A glutamate on a helix near the end of the chain stands out from the mostly hydrophobic and aromatic surface beside it. It belongs to the target, a bacteriocin immunity protein from Bacillaceae, and the binder facing it was a 116-residue nanobody. All structures and binding effects described here were computed, not measured.

Target sequence: MTDLELLEAYRSLWSNRSLPAAAEEARAVLIEAIQRDLKDEMTHPRLRKSPYEKFALALKRISDSSLSTEAKYLLIRIYVTEAEKLIKLPHA

Starting nanobody: QLQLVESGGGLVQAGGSLRLSCTASGSTFHMGWFRQGPGKEREFVAVISNTGGITYYVDSVKGRFTISRDNAKNTLYLQMNSLKSEDTAVYYCAALLNIYTNEWYWGKGTRVTVSS

The predicted pose of the binder on its target:
């Protein structure tokens, strides 16, 4: 699956959302969109959900979607990677 | 080449518990469990991040299943409690080597059968 195909799969999870990109920019655009989602940047700062809450919501949306198994795996991989950068977690 | 070997499957009565293990032949990055029920497509069950700090579960198993990993042993676990007949499936371990590839590596699967 190409990066442009994966970006289009991601875009399809959202009603009327535009994520235009040239093929060579598609992965960067996708990662940036996922980072914005995890940071809840479209919400007033005092009302923002945590990156962990946003991560859980996104994975539910991906899992419940009609996307191919390959697209689901690739999107989940990116969400896990980006969420780890934003979430400081206690260890046992 | 990375190899993943699942174990711990078997026959169990509804309401029972099983613990699946998956040993990787080398270091891995993010890991997960998938399953394929009779006549169904392979579906996502749970994922755990490289550090073990982030987990996610599909709604149908949330609260009943726990994913964990021991990176010193290159081993992934799935503790399955309160098993239901709809949990009957072949369970597959999946892993990434690193963040730069699009390749998931898969185990051969371990069969779980939940009887009523």
């Amino acid at each position: 699956m190409t990066d442009l195909e994966l970006l289009e799969a991601y875009r399809s999870l959202w009603s009327n959302r535009s994520l235009p990109a040239a093929a060579e920019e598609a992965r960067a655009v996708l990662i940036e969109a996922i980072q914005r989602d995890l940071k809840d940047e479209m919400t007033h700062p005092r009302l923002r959900k945590s990156p962990y809450e946003k991560f859980a919501l996104a994975l539910k949306r991906i899992s419940d979607s009609s996307l191919s198994t390959e697209a689901k795996y690739l999107l989940i991989r990116i969400y896990v990677t980006e969420a780890e950068k934003l979430i400081k977690l206690p260890h046992a | 080449q990375l190899q993943l070997v699942e174990s711990g499957g078997g026959l169990v009565q509804a309401g029972g518990s099983l613990r699946l293990s998956c040993t990787a032949s080398g270091s891995t990055f993010h890991m997960g469990w998938f399953r394929q029920g009779p006549g169904k497509e392979r579906e996502f069950v749970a994922v755990i991040s490289n550090t073990g700090g982030i987990t996610y579960y599909v709604d149908s198993v949330k609260g009943r299943f726990t994913i964990s990993r021991d990176n010193a042993k290159n081993t992934l676990y799935l503790q399955m409690n309160s098993l239901k007949s709809e949990d009957t499936a072949v369970y597959y371990c999946a892993a990434l080597l690193n963040i730069y590839t699009n390749e998931w590596y898969w185990g051969k699967g371990t069969r779980v059968t939940v009887s009523s």

Residues are numbered sequentially along each chain, not by an antibody scheme. Each design was built on the best design so far and compared with it.

The first design combined F29Y, T55I and Y56L. Binder F29 had only grazed target T81, and T55 had brushed target Y52 and F55. Y56 had rested against target F55, A56, L59 and K60, hydrogen bonding to the K60 backbone. The substitutions reduced predicted affinity, and no reliable binding pose emerged. Leucine cannot make that bond, a possible cause, although the mutations were not separated.

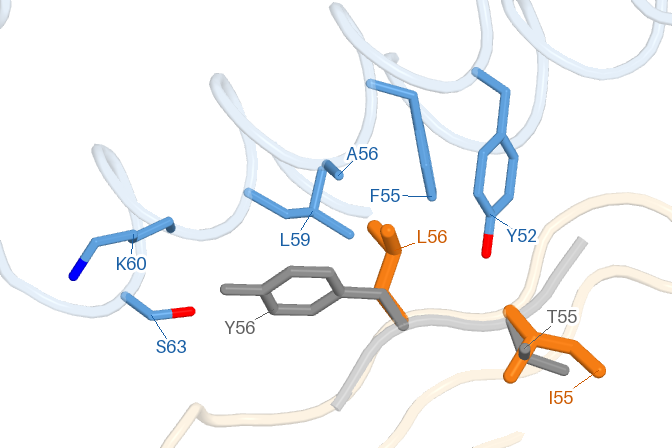
Y56L and T55I overlaid on the earlier pose near target F55 and K60, with old side chains gray, new ones orange and target residues blue. Throughout, dashed lines are the polar contacts of just the one model drawn; some don't hold up in repeat predictions, and the text doesn't count them.

Next came N50W, at an asparagine in faint contact with target E84. With it, the binder was expected to bind less avidly. The tryptophan could not be placed with confidence, and so slight an original contact did not explain the loss.

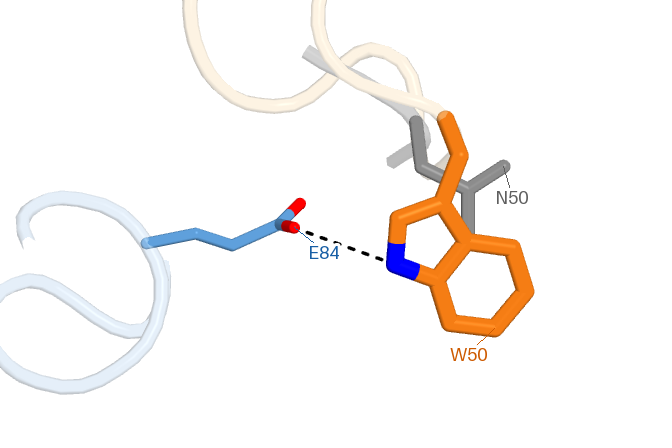
N50W beside target E84.

H30Q changed a histidine that lay against target V80 and hydrogen bonded to the side chain and backbone of T81. The computed verdict was roughly neutral, so the starting design stayed. Glutamine still touched target V80 and bonded to T81, while adding packing and a backbone bond at R77. Its amide apparently substituted for the polar nitrogens of histidine.

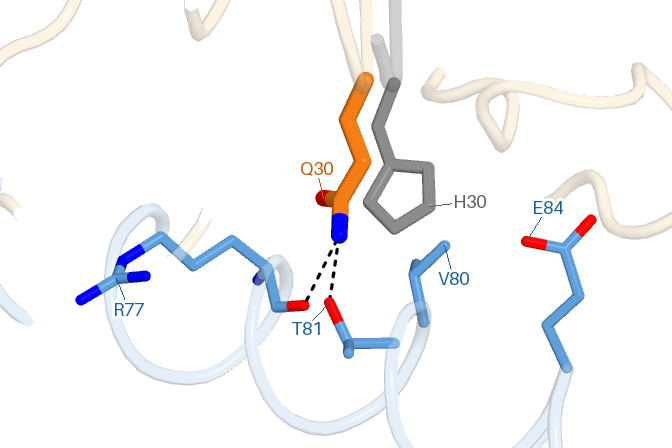
H30Q among target R77, V80, T81 and E84.

N50S, I54F and T101S arrived together. Binder N50 had skimmed target E84, I54 had sat against target F55, A83, E84, I87 and L89, and the T101 backbone had bonded to target R77. Predicted affinity turned out higher, making this the best design so far. S50 hydrogen bonded to target E84 through both backbone and side chain, F54 traded target L89 for Y52, and S101 kept the backbone bond. Better polar pairing with the glutamate, an aromatic ring in a hydrophobic patch, or both may have helped.

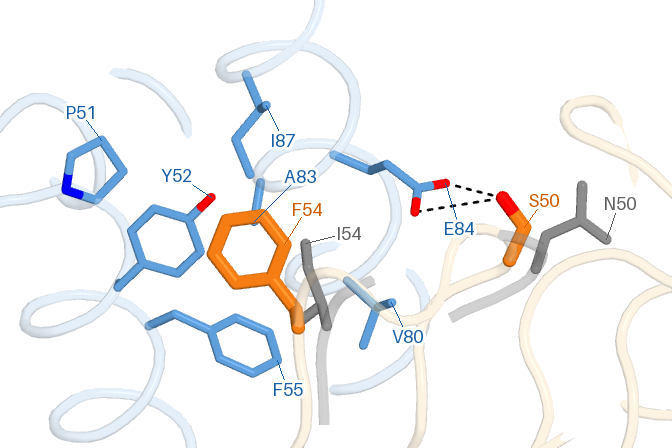
I54F and N50S with target Y52, F55, E84 and I87.

On that new base came H30F, V47W and Y56T. H30 had touched target V80, T81 and E84, V47 had met target I76 and V80, and Y56 had covered target A56, L59 and K60. The substitutions sharply reduced predicted affinity, leaving no dependable pose. Lost hydrogen bonds at binder positions 30 and 56, or crowding from the tryptophan, could each have contributed.

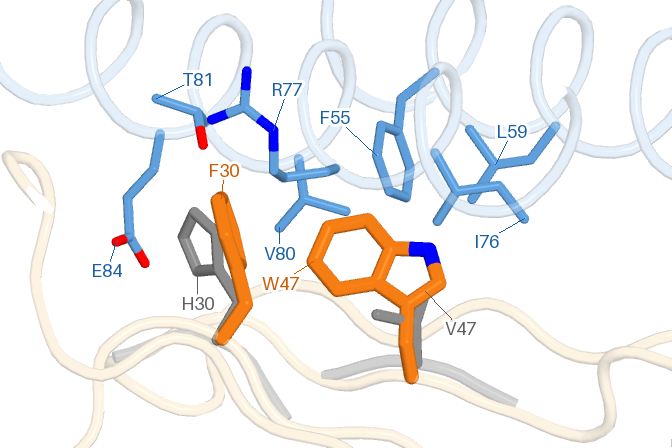
H30F and V47W overlaid on the earlier pose near target I76, V80 and T81.

Another design paired S49R with G53A. The serine had hydrogen bonded to target E84, while the glycine hardly reached target Y52. With this pair, the binder was expected to bind far less avidly, and its position became uncertain. Arginine beside glutamate suggests a salt bridge, but there may have been no room for such a long side chain.

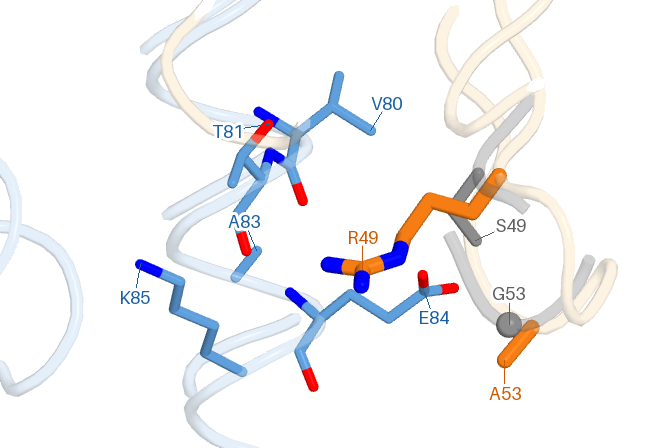
S49R and G53A overlaid on the earlier pose near target V80 and E84.

F29I and F54I each replaced a ring with isoleucine. F29 had lightly touched target T81 and E84, whereas F54 had nestled among target Y52, F55, A83, E84 and I87. The computed verdict was strongly destabilizing for binding. No trustworthy pose resulted. Losing the ring at 54 plausibly cost packing, though F29 might also have supported its own loop.

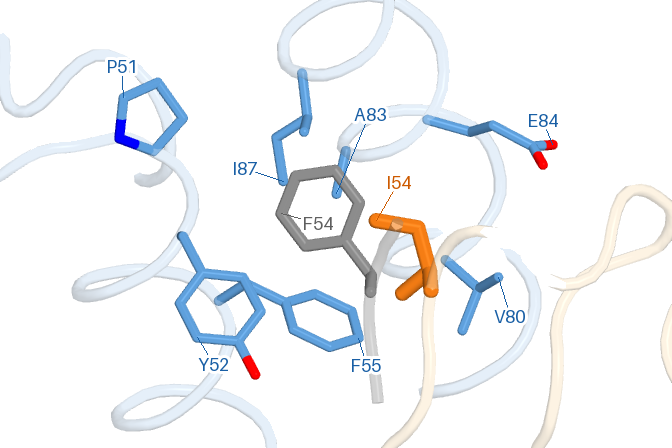
F54I facing target Y52, F55, A83 and I87.

S49H and F54W enlarged both the serine bonded to target E84 and the phenylalanine in the patch around target F55. Predicted affinity turned out much lower. The new contacts could not be established, but either larger ring might have overfilled its space.

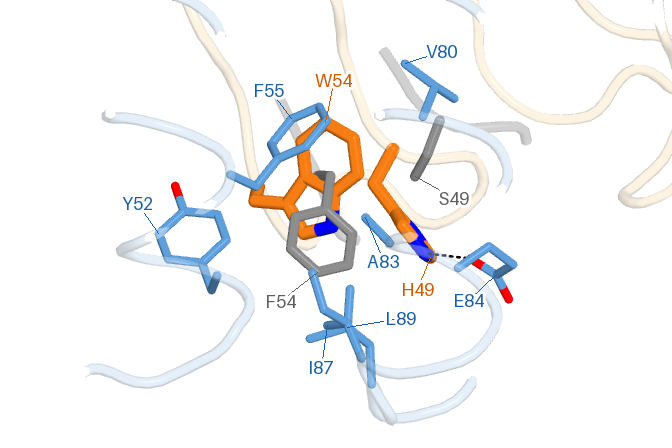
F54W and S49H near target F55, E84 and I87.

Y56F removed only the hydroxyl from the tyrosine that lay on target A56, L59 and K60 and bonded to the K60 backbone. The substitution reduced predicted affinity. Phenylalanine kept the packing but lost the hydrogen bond, suggesting that the hydroxyl mattered. A backbone bond from binder R42 to target T69 also disappeared.

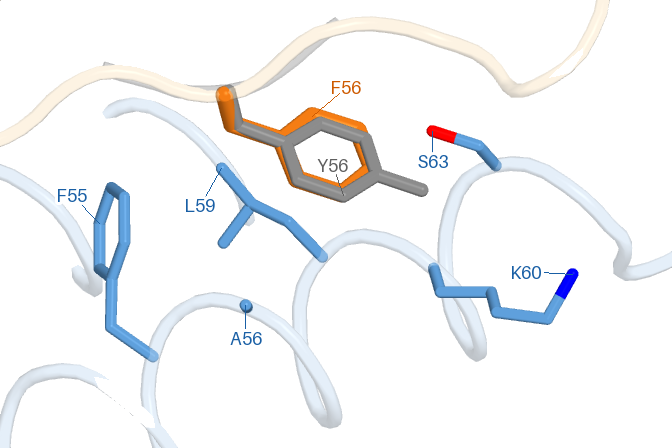
Y56F against target A56, L59 and K60.

S101T restored the original threonine at a position whose backbone bonded to target R77. With it, the binder was expected to bind about as before, and serine was retained. The bond to target R77 survived, as suits a contact that needs no particular side chain, while the R42 bond to target T69 was lost at little apparent cost. The earlier gain therefore probably came from N50S, I54F or both.

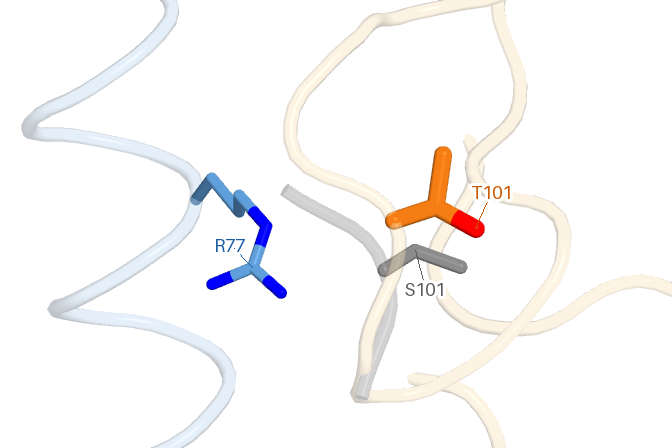
S101T beside target R77.

H30K and Y56V altered the histidine bonded to target T81 and the tyrosine bonded to the backbone of target K60. The pair was computed to be highly destabilizing for binding, with no credible pose. Valine lacks the reach and hydroxyl of tyrosine, and lysine may have been poorly suited to a spot near the positive charge of target R77.

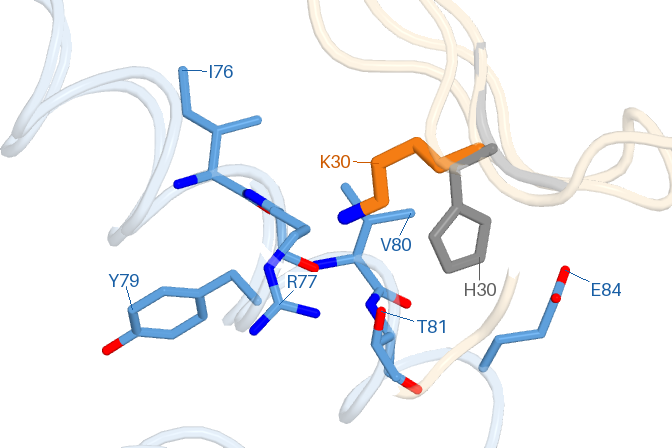
H30K overlaid on the earlier pose near target R77, V80 and T81.

S49H was then tried alone, replacing the serine that hydrogen bonded to target E84. Modelled affinity turned out far lower, and the binder could not be reliably placed. This mutation was thus enough to do serious harm without F54W, probably because the position needed a small side chain.

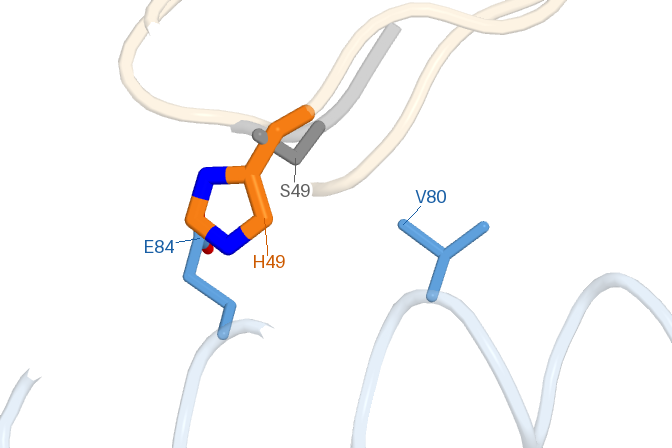
S49H overlaid on the earlier pose beside target V80 and E84.

S49L came with W104Y. Besides that same serine at target E84, this changed a tryptophan that leaned on target Y73 and R77 and bonded to the Y73 backbone. The substitutions reduced predicted affinity and left the pose unresolved. Leucine is larger than serine and its side chain cannot hydrogen bond, a plausible cause, while the effect of W104Y remained unknown.

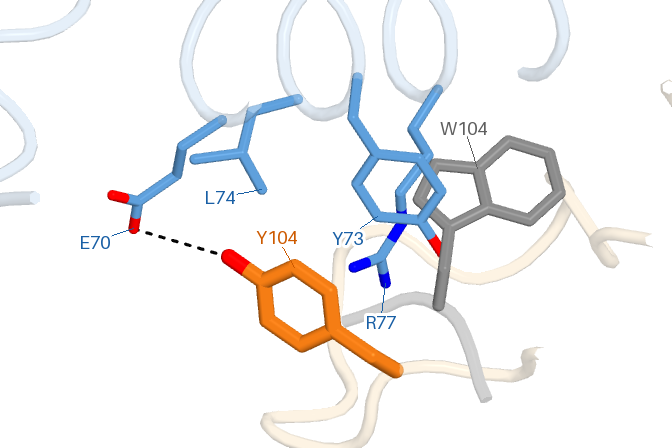
W104Y among target E70, Y73, L74 and R77.

Y56L, S101W and W104V followed. Y56 had packed around target K60, the S101 backbone had bonded to target R77, and W104 had covered target Y73 and R77. With these mutations, the binder was expected to bind much less avidly. There was no firm pose to inspect. Losing the tyrosine hydroxyl probably contributed, but the other changes could not be judged separately.

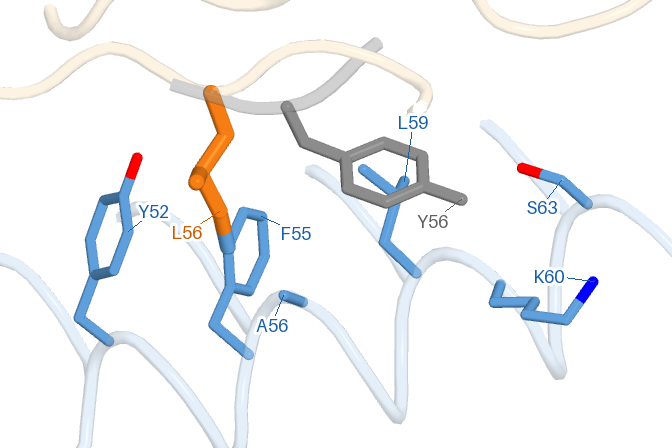
Y56L near target F55, A56, L59 and K60.

H30Y put a larger ring in place of the histidine that touched target V80, T81 and E84 and bonded to T81. The computed verdict was severely destabilizing for binding, and no convincing pose remained. Since glutamine had been tolerated, the position seemed to suit a medium-sized polar residue, with tyrosine perhaps too bulky.

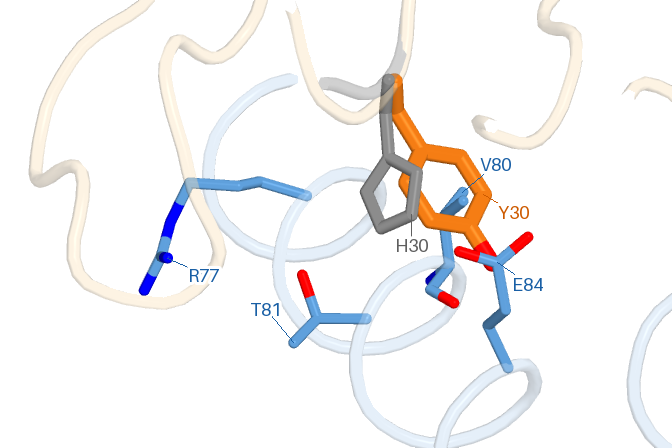
H30Y overlaid on the earlier pose near target V80, T81 and E84.

S50W, T51S and F54I were combined next. S50 and T51 had both hydrogen bonded to target E84 through backbone and side chain, and F54 had occupied the patch around target Y52 and F55. Predicted affinity turned out lower. Without a dependable pose, the loss of either the serine hydroxyl or the phenylalanine ring was a candidate explanation.

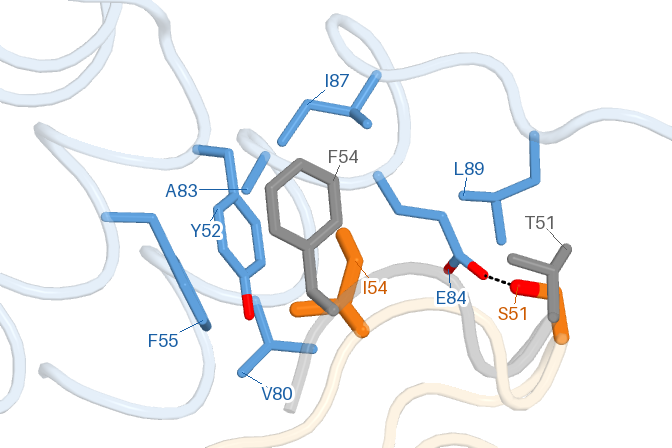
F54I and T51S with target Y52, F55, E84 and I87.

G53Y, T55Y and Y56W added aromatic bulk. G53 had scarcely met target Y52, T55 had grazed target F55, and Y56 had held its packing and backbone bond at target K60. The substitutions reduced predicted affinity. Y53 bonded to target Y52 and touched I87, while binder Y55 stayed marginal. W56 spread onto target F55 and S63 and bonded to the backbone of A56 instead of K60. The broader contact may not have made up for losing the tyrosine's own bond.

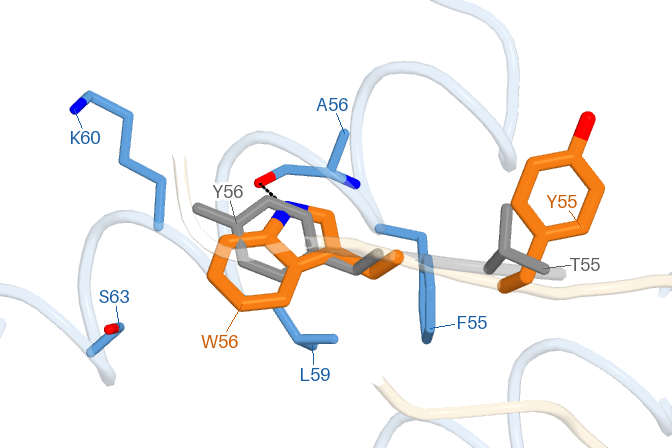
Y56W and T55Y near target F55, A56, K60 and S63.

S50W and T51S were also tried as a pair, again changing the residues bonded to target E84. With these, the binder was expected to bind more avidly, and this became the best design so far. W50 kept its backbone bond to target E84 and reached L89, while S51 preserved the hydrogen bonding of threonine. The added hydrophobic contact may have helped, though neither mutation was isolated here. The same pair had lost when accompanied by F54I, which pointed to the value of F54. That might also explain why N50W had fared poorly in a binder that still carried I54.

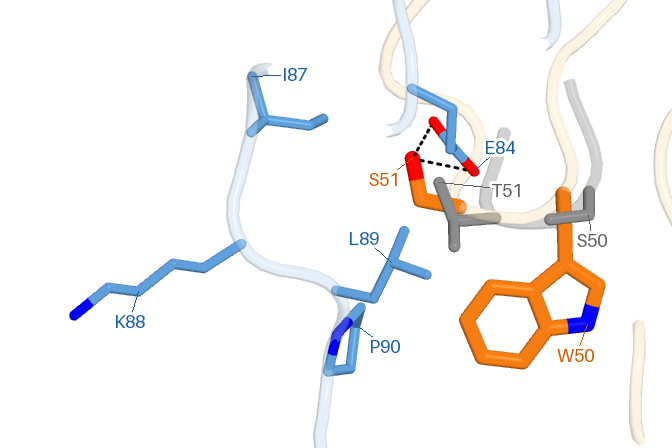
T51S and S50W beside target E84, I87 and L89.

On this background, W104L replaced the tryptophan that rested on target Y73 and R77 and bonded to the Y73 backbone. The computed verdict was strongly stabilizing for binding, and the mutation was kept. Leucine settled among target E70, Y73 and L74. Binder F34 and R42 gained contacts with target T69, although binder E41 lost its bond there. The smaller hydrophobic side chain may have let the nanobody sit more snugly against the helix.

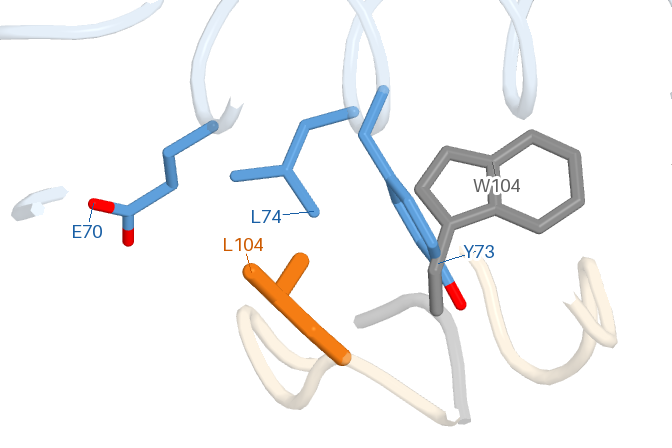
W104L near target E70, Y73 and L74, with the old binder overlaid on the new pose.

That design was the best overall. It carried N50W, T51S, I54F, T101S and W104L relative to the start, had a confidently modelled interface, and was predicted to bind far better.

Final nanobody: QLQLVESGGGLVQAGGSLRLSCTASGSTFHMGWFRQGPGKEREFVAVISWSGGFTYYVDSVKGRFTISRDNAKNTLYLQMNSLKSEDTAVYYCAALLNIYSNELYWGKGTRVTVSS

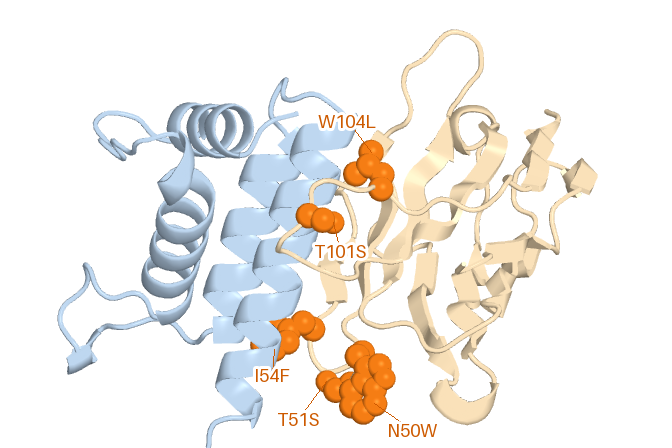
The whole final complex, with the target pale blue, the binder pale orange and side chains that differ from the start as orange spheres.

For this target, the predictions favored a binder that surrounded target E84 with hydrogen bonds, supplied by serine at 49, the backbone at 50 and a small hydroxyl-bearing residue at 51. Next to that cluster, they favored phenylalanine at binder position 54, against target Y52, F55, A83 and I87. Tryptophan at 50 did well only alongside F54 and S51, and its contact with target L89 did not persist in the final model.

Elsewhere, the preferred binder residues were tyrosine at 56, with its hydroxyl reaching the backbone of target K60, histidine or glutamine at 30 near target V80 and T81, and leucine at 104 against target E70, Y73 and L74. Position 101 met target R77 through its backbone and accepted serine or threonine. Binder F34, F44, V47, L96 and W106 provided hydrophobic packing along the target helix from Y73 to V80 in both the starting and final designs.

The predictions argued against larger side chains at 49, a bulky aromatic at 30, isoleucine at 54 and replacing the tyrosine at 56. Extra bulk was no dependable route to better predicted binding, and a side chain that fared poorly in one design could do well with different neighbors.